# Swaps in a minibinder against a cyanobacterial 5-formyltetrahydrofolate cyclo-ligase

The binder covered a patch of 5-formyltetrahydrofolate cyclo-ligase from Cyanophyceae formed by a helix at the start of the chain and a loop near its end. Both mixed hydrophobic and charged side chains. All structures here were computed models, and every binding outcome was predicted from them, not measured.

Target sequence: MSTTLKQQLRKEFLGRRAHSTPEQWQKKSQQIRNNLRNFPLLQQAKTVLTYLSFKQEPDLSPLYDEIKTNWGIPRCAGKNLTWHHWGQPLHQGKYGILEPRQDTPQINSTEVDLILIPALACDSWGYRLGYGGGYYDRLLSAPEWQNITTVGIIFHDAYVDELPHDSWDIPLHYIITDKDEIKIPCVTD

Starting binder, 64 residues: MKIPEFFKENLTEEQLKKLEKYIKRFKKKGGTVVALPDYFYFYDPKTEKLYKKDIDGIKKLISQ

Computed backbone of the complex, before any changes:
Amino acid sequence: MSTTLKQQLRKEFLGRRAHSTPEQWQKKSQQIRNNLRNFPLLQQAKTVLTYLSFKQEPDLSPLYDEIKTNWGIPRCAGKNLTWHHWGQPLHQGKYGILEPRQDTPQINSTEVDLILIPALACDSWGYRLGYGGGYYDRLLSAPEWQNITTVGIIFHDAYVDELPHDSWDIPLHYIITDKDEIKIPCVTD
Amino acid sequence: MKIPEFFKENLTEEQLKKLEKYIKRFKKKGGTVVALPDYFYFYDPKTEKLYKKDIDGIKKLISQ
Repeated sequence: MSTTLKQQLRKEFLGRRAHSTPEQWQKKSQQIRNNLRNFPLLQQAKTVLTYLSFKQEPDLSPLYDEIKTNWGIPRCAGKNLTWHHWGQPLHQGKYGILEPRQDTPQINSTEVDLILIPALACDSWGYRLGYGGGYYDRLLSAPEWQNITTVGIIFHDAYVDELPHDSWDIPLHYIITDKDEIKIPCVTD
Repeated sequence: MKIPEFFKENLTEEQLKKLEKYIKRFKKKGGTVVALPDYFYFYDPKTEKLYKKDIDGIKKLISQ
């Protein structure tokens, strides 16, 4: 039921993202980075989990050498993610996505202040449309990760009023776009 | 539901009222509506079909 709708929406948002020129992508990514530089929770964070861009996700990587925090980068480990310190050698992993090697030092959930989460779209209730692999859904549902502040990172044109969601989906605390920093009231209050 | 600015700028107030009423009825019948900046998606769970409506499609939809 909602699987068919979500699949069609993923195709739509991926198509819209793919029509951006490299120049537009870089400009909007730079604007997101500016908004992140001004985000108080990032400024205060000691350890931040983030991502490496895939399929024209916003490019945050210039921040990882600029902002003084412990950045974590994901590695696919079966159905789950493991988190590893930024600045270590990377290699191509599943689906051609750059990821840290298995033997790179890992980051424990107890160290993490903030998670920056990529998505195809987010809505005003904090729900996100992901790529369908379920990695973040499984991450956020796990007890050791449930209390960590989450921030969706999307381009503004992928911020919509309402997305379909299931009753067990976990909403984000914040959404940051190339235009806005959005606090999700029903989650953060 | 918040109507995207593009539609507010390109529909009359009467057309906007008709659109809001149509969306309310469609959702009441179990449908799902997703508003993108320049399109609406209407999902009918009975047929499992997704209908994509741009500004012209919206005008036709609410004129019937």

Each round applied swaps to the parent sequence, the best binder up to that point, and was judged against it.

## Round 1: p.Lys27Arg and p.Lys52His

For binding to the target, p.Lys27Arg with p.Lys52His was predicted to be harmful. Binder Lys27, in helix 2, had formed a salt bridge with target Glu162, and binder Lys52, in strand 3, with target Glu12. Histidine is shorter than lysine and mostly neutral, but the variant could not be placed reliably, and neither swap could be singled out.

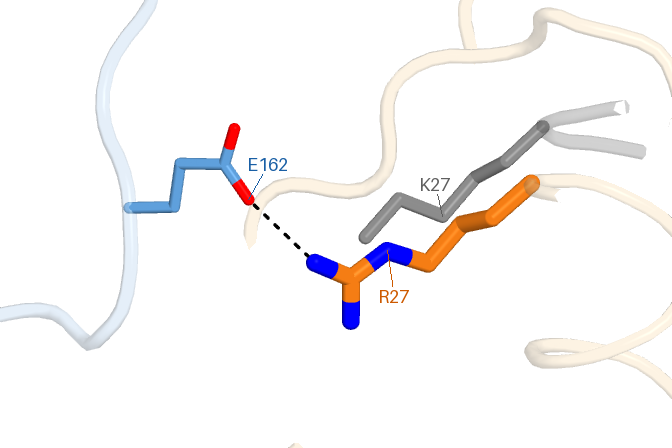
The p.Lys27Arg swap beside target Glu162, with the old side chain gray, the new one orange and the target blue. Here and below, any dashes link polar atoms that lie close in one sampled model; the text goes by what most predictions agree on, which may be fewer bonds.

## Round 2: p.Tyr41Phe

The p.Tyr41Phe variant was a stronger predicted binder than the parent sequence. In strand 2, the ring still rested against target Leu9 and Glu12, but the hydrogen bond to Glu12 was gone. The hydroxyl may have cost more to strip of water than that bond repaid. The swap was carried forward.

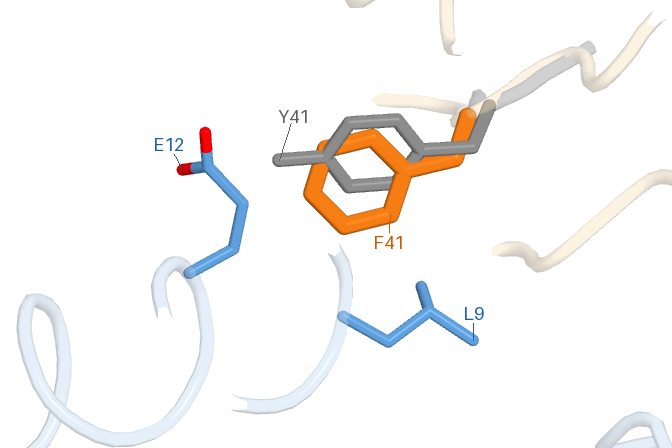
The p.Tyr41Phe swap with target Leu9 and Glu12.

## Round 3: p.Val34Ile and p.Ile62Leu

Together, p.Val34Ile and p.Ile62Leu rendered the binder less potent in the model. The larger Ile34, in strand 1, kept target Leu9 and reached target Val160, while binder position 62, in helix 3, stayed off the interface. Binder Ala35 took over from binder Lys2 in bonding to target Asp161, and binder Lys27 lost its salt bridge. The added contacts brought no net gain.

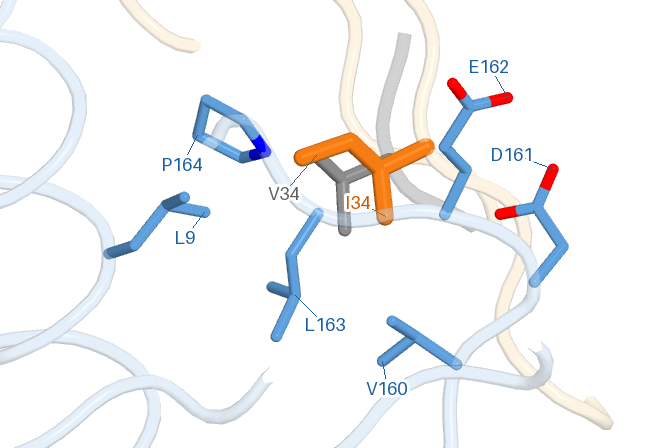
The p.Val34Ile swap with target Leu9 and the stretch from Val160 to Pro164.

## Round 4: p.Asp38Val

Introduced into the parent sequence, p.Asp38Val severely impaired predicted binding. Binder Asp38, in the loop between strands 1 and 2, had paired with target Arg16, and the variant had no dependable bound model. Valine removed the charge and may also have strained the turn, since aspartate tolerates backbone shapes that branched residues resist.

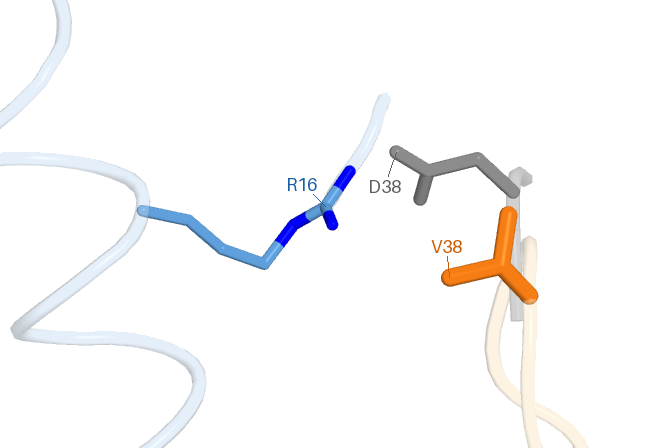
The p.Asp38Val swap with target Arg16.

## Round 5: p.Glu5Lys and p.Val34Ile

The variant carrying p.Glu5Lys and p.Val34Ile was predicted to lower affinity. Binder position 5, in helix 1, made no lasting contact with either charge. Ile34 again reached target Val160, with the same rearrangement as in round 3. The repeat cast suspicion on isoleucine, although it was never tried alone.

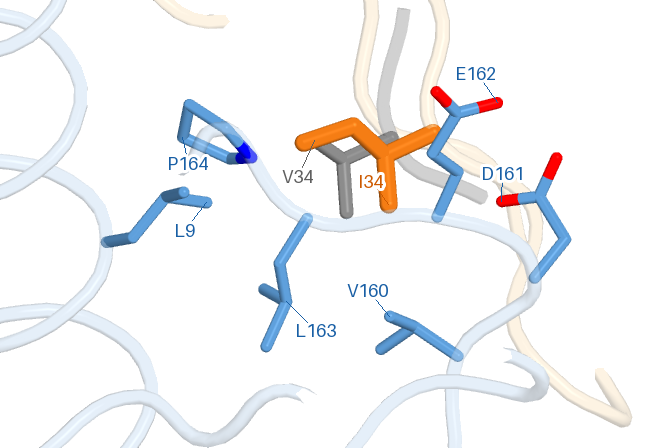
The p.Val34Ile swap beside target Leu9 and Val160 through Pro164.

## Round 6: p.Tyr39Asp and p.Tyr51Lys

For predicted binding, p.Tyr39Asp with p.Tyr51Lys was highly beneficial. In strand 2, Tyr39 had only grazed target Glu12 and Arg16, whereas Asp39 formed a salt bridge with Arg16. Binder position 51, in strand 3, stayed clear of the target. Binder Val34 and Leu36 gained target Val160, and binder Ala35 bonded backbone to backbone with target Asp161, while the binder Lys27 salt bridge lapsed.

The new charge pair was a plausible cause, but the swaps were not separated. Both were carried forward.

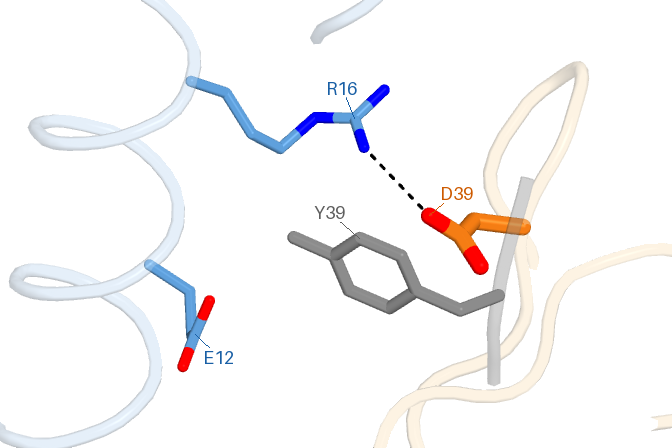
The p.Tyr39Asp swap with target Glu12 and Arg16.

## Round 7: p.Pro37Asn

The p.Pro37Asn variant was a much weaker predicted binder than the parent sequence. The loop proline had lain against target His156 and Asp157, and asparagine held neither. Binder Ala35 lost its backbone bond, and binder Phe41 left target Leu9 and Phe13. Proline's rigid ring probably both supplied contact surface and set the loop's shape.

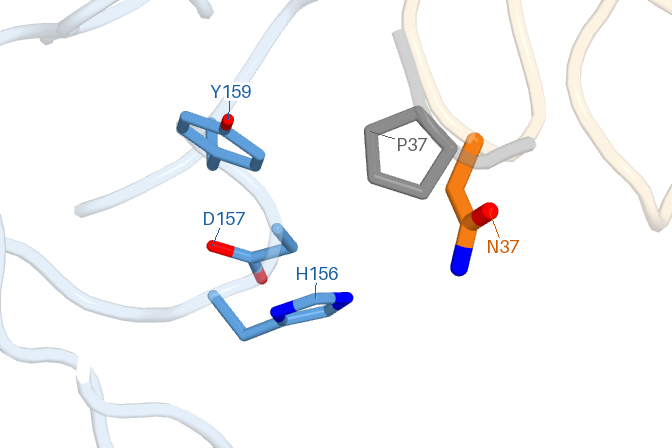
The p.Pro37Asn swap with target His156, Asp157 and Tyr159.

## Round 8: p.Leu36Phe

In the model, p.Leu36Phe left the binder less potent. Leu36, in the same loop, had touched target Phe13, Arg16 and Val160; phenylalanine exchanged Val160 for Glu12. Binder Pro37 slipped off target His156, and the binder Ala35 backbone bond disappeared. The ring seemed too bulky for the loop to sit closely.

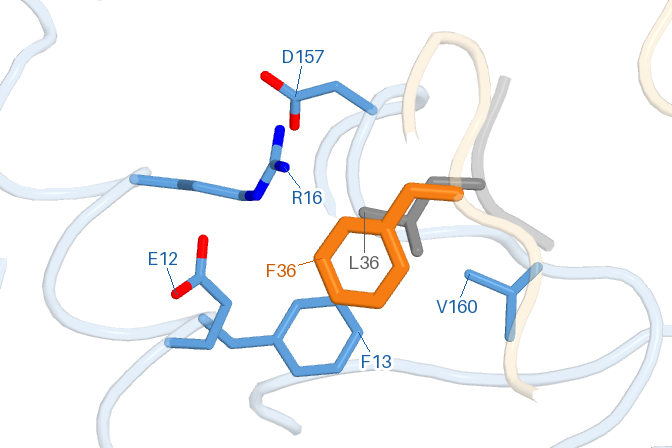
The p.Leu36Phe swap with target Glu12, Phe13, Arg16, Asp157 and Val160.

## Round 9: p.Leu50Val

Placed in the parent sequence, p.Leu50Val did not appreciably alter predicted binding. In strand 3, Leu50 had contacted target Gln8, Leu9 and Glu12, with a backbone hydrogen bond to Gln8. Valine instead met target Thr4, Leu5 and Gln8. Binder Ala35 lost its backbone bond while binder Lys27 regained target Glu162, so the contacts may have roughly offset each other. Leucine was retained.

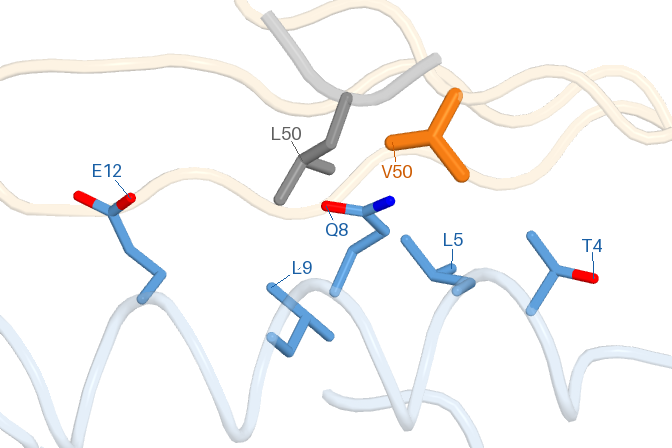
The p.Leu50Val swap with target Thr4, Leu5, Gln8, Leu9 and Glu12.

## Round 10: p.Ala35Tyr

Variant p.Ala35Tyr was classed as sharply affinity-lowering in the prediction. Tyr35, in strand 1, kept the backbone pairing with target Asp161 and added further contact there. Binder Lys2 lost its bond to that aspartate, and binder Leu36 left target Arg16. These modest shifts did not explain so large a drop.

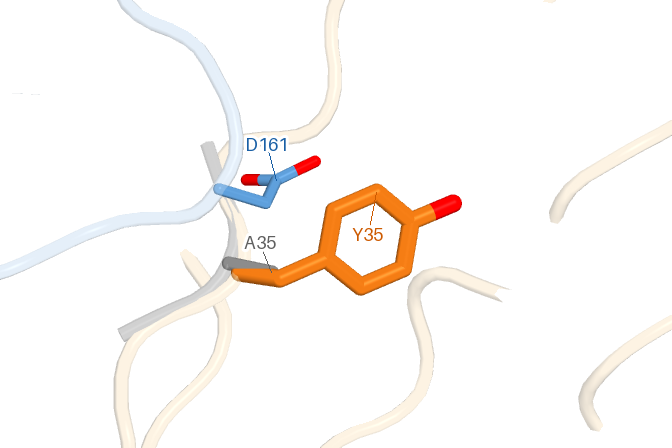
The p.Ala35Tyr swap with target Asp161.

## Round 11: p.Pro37Glu

For binding to the target, p.Pro37Glu was predicted to be very harmful. Like asparagine, glutamate gave up target His156 and Asp157, and binder Ala35 lost its backbone bond. Beyond freeing the loop, the swap may have brought an unwelcome negative charge toward target Asp157.

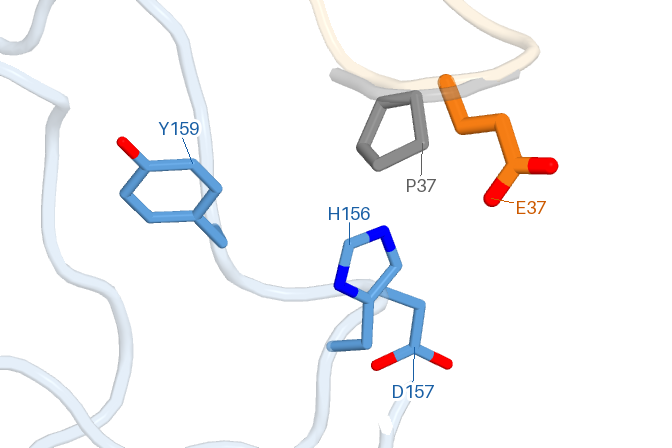
The p.Pro37Glu swap with target His156, Asp157 and Tyr159.

## Round 12: p.Arg25Lys and p.Asp39Ala

The variant with p.Arg25Lys and p.Asp39Ala was a weaker predicted binder than the parent sequence. Binder position 25, in helix 2, was away from the target before and after, while Ala39 forfeited the salt bridge to target Arg16. This supported a role for the aspartate without isolating it.

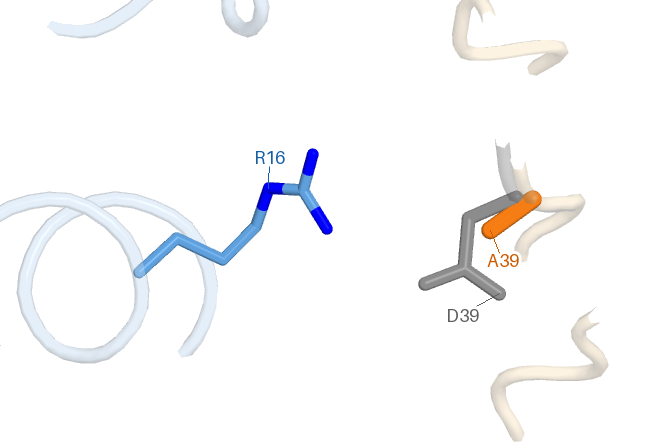
The p.Asp39Ala swap with target Arg16.

## Round 13: p.Val33Gly

The p.Val33Gly swap rendered the binder far less potent by prediction. Val33, in strand 1, had only brushed target Glu162, yet the variant yielded no trustworthy complex. Valine favors strands and glycine loosens them, so the damage probably lay in the binder's own fold.

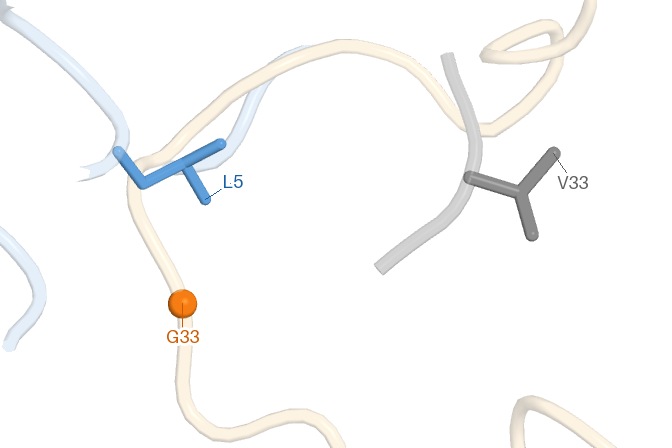
The p.Val33Gly variant laid onto the parent sequence's pose, with target Leu5.

## Round 14: p.Leu36Ile and p.Leu50Phe

Built into the parent sequence, p.Leu36Ile and p.Leu50Phe greatly impaired predicted binding. Ile36 kept leucine's partners and added target Glu12. Phe50 touched target Leu5 and Gln8, but lost Leu9, Glu12 and the backbone bond to Gln8. Binder Asp39 came close to the like-charged target Glu12, and the binder Ala35 backbone bond broke. This round alone could not apportion the loss.

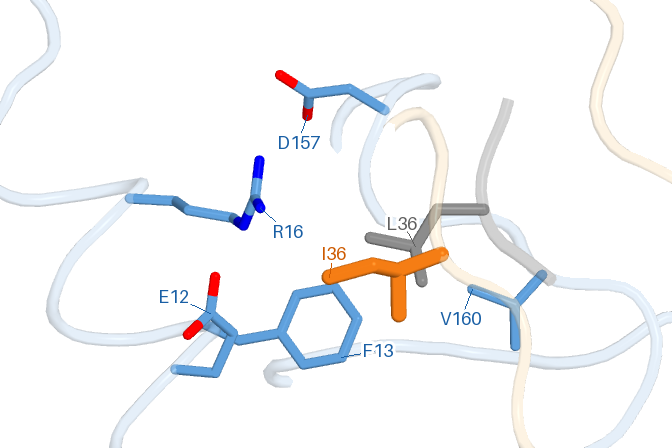
The p.Leu36Ile swap with target Glu12, Phe13, Arg16, Asp157 and Val160.

## Round 15: p.Leu50Phe

Alone, p.Leu50Phe was predicted to be strongly affinity-lowering, enough to account for round 14. The ring met target Thr4, Leu5 and Gln8, and binder Val34 and Leu36 lost target Val160. Valine had shifted the contacts similarly without penalty, so contacts did not explain the difference. The rigid aromatic may simply have fitted poorly against the helix.

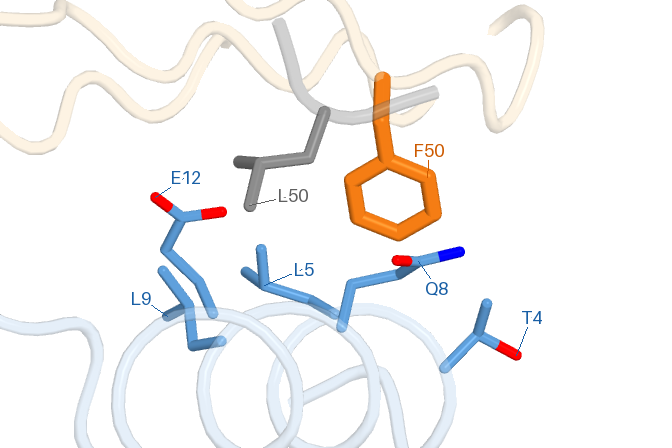
The p.Leu50Phe swap with target Thr4, Leu5, Gln8, Leu9 and Glu12.

## Round 16: p.Pro37Ala

For modelled binding, p.Pro37Ala was harmful. Alanine also failed to hold target His156 and Asp157, and the binder Ala35 backbone bond was again lost. The penalty was milder than with asparagine or glutamate, suggesting that a larger polar group added to the cost of losing the ring.

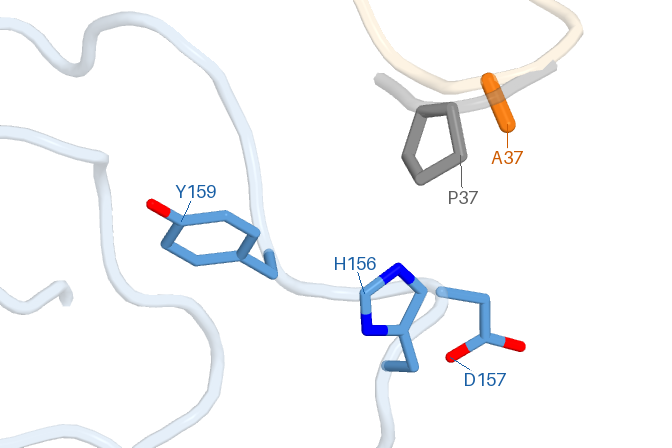
The p.Pro37Ala swap with target His156, Asp157 and Tyr159.

## Round 17: p.Leu36Thr

The p.Leu36Thr variant was a stronger predicted binder than the parent sequence. Threonine kept target Phe13 and Val160 but released Arg16, and binder Ala35 engaged target Asp161 more fully. The smaller side chain may have let the strand settle closer.

The gain came although binder Lys2 lost its bond, binder Lys52 neared the like-charged target Arg16, and binder Asp38 lost its salt bridge. That bridge was therefore unlikely to be the whole story in round 4. The swap was kept.

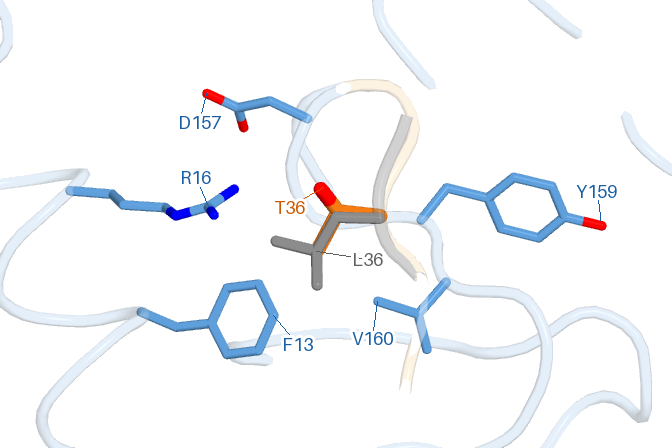
The p.Leu36Thr swap with target Phe13, Arg16, Asp157, Tyr159 and Val160.

## The resulting binder and what the target favored

The best design carried p.Leu36Thr, p.Tyr39Asp, p.Tyr41Phe and p.Tyr51Lys. Its interface was modelled with confidence, and its predicted binding was far better than at the start.

Final sequence: MKIPEFFKENLTEEQLKKLEKYIKRFKKKGGTVVATPDDFFFYDPKTEKLKKKDIDGIKKLISQ

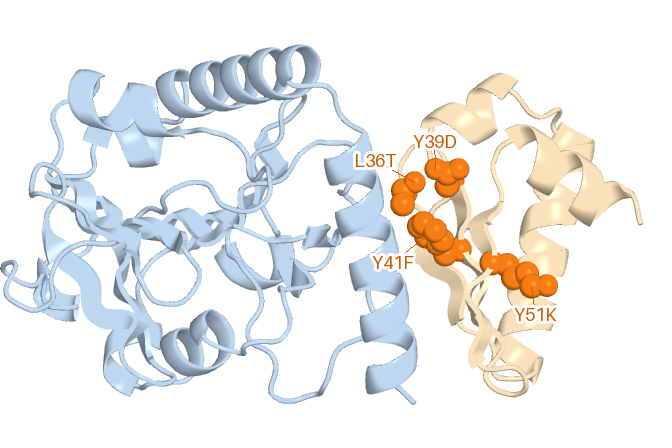
The final complex, with the target pale blue, the binder pale orange and side chains that differ from the start as orange spheres.

Along the target helix, the predictions favored moderate hydrophobic side chains: binder Phe41 against target Leu9 and Glu12, and leucine or valine at binder position 50 beside target Gln8. Binder Thr32 and Tyr43 covered target Leu5 but were never varied. Target Arg16 appeared best served by an acidic partner, binder Asp39.

At the target loop, the predictions favored a compact, rigid segment: binder Val34 by target Val160, binder Ala35 pairing its backbone with target Asp161, binder Thr36 against target Phe13 and Val160, and binder Pro37 on target His156 and Asp157. They weighed against aromatics at binder positions 35, 36 and 50, glycine at 33, valine at 38, every tested replacement of Pro37 and, less certainly, isoleucine at 34.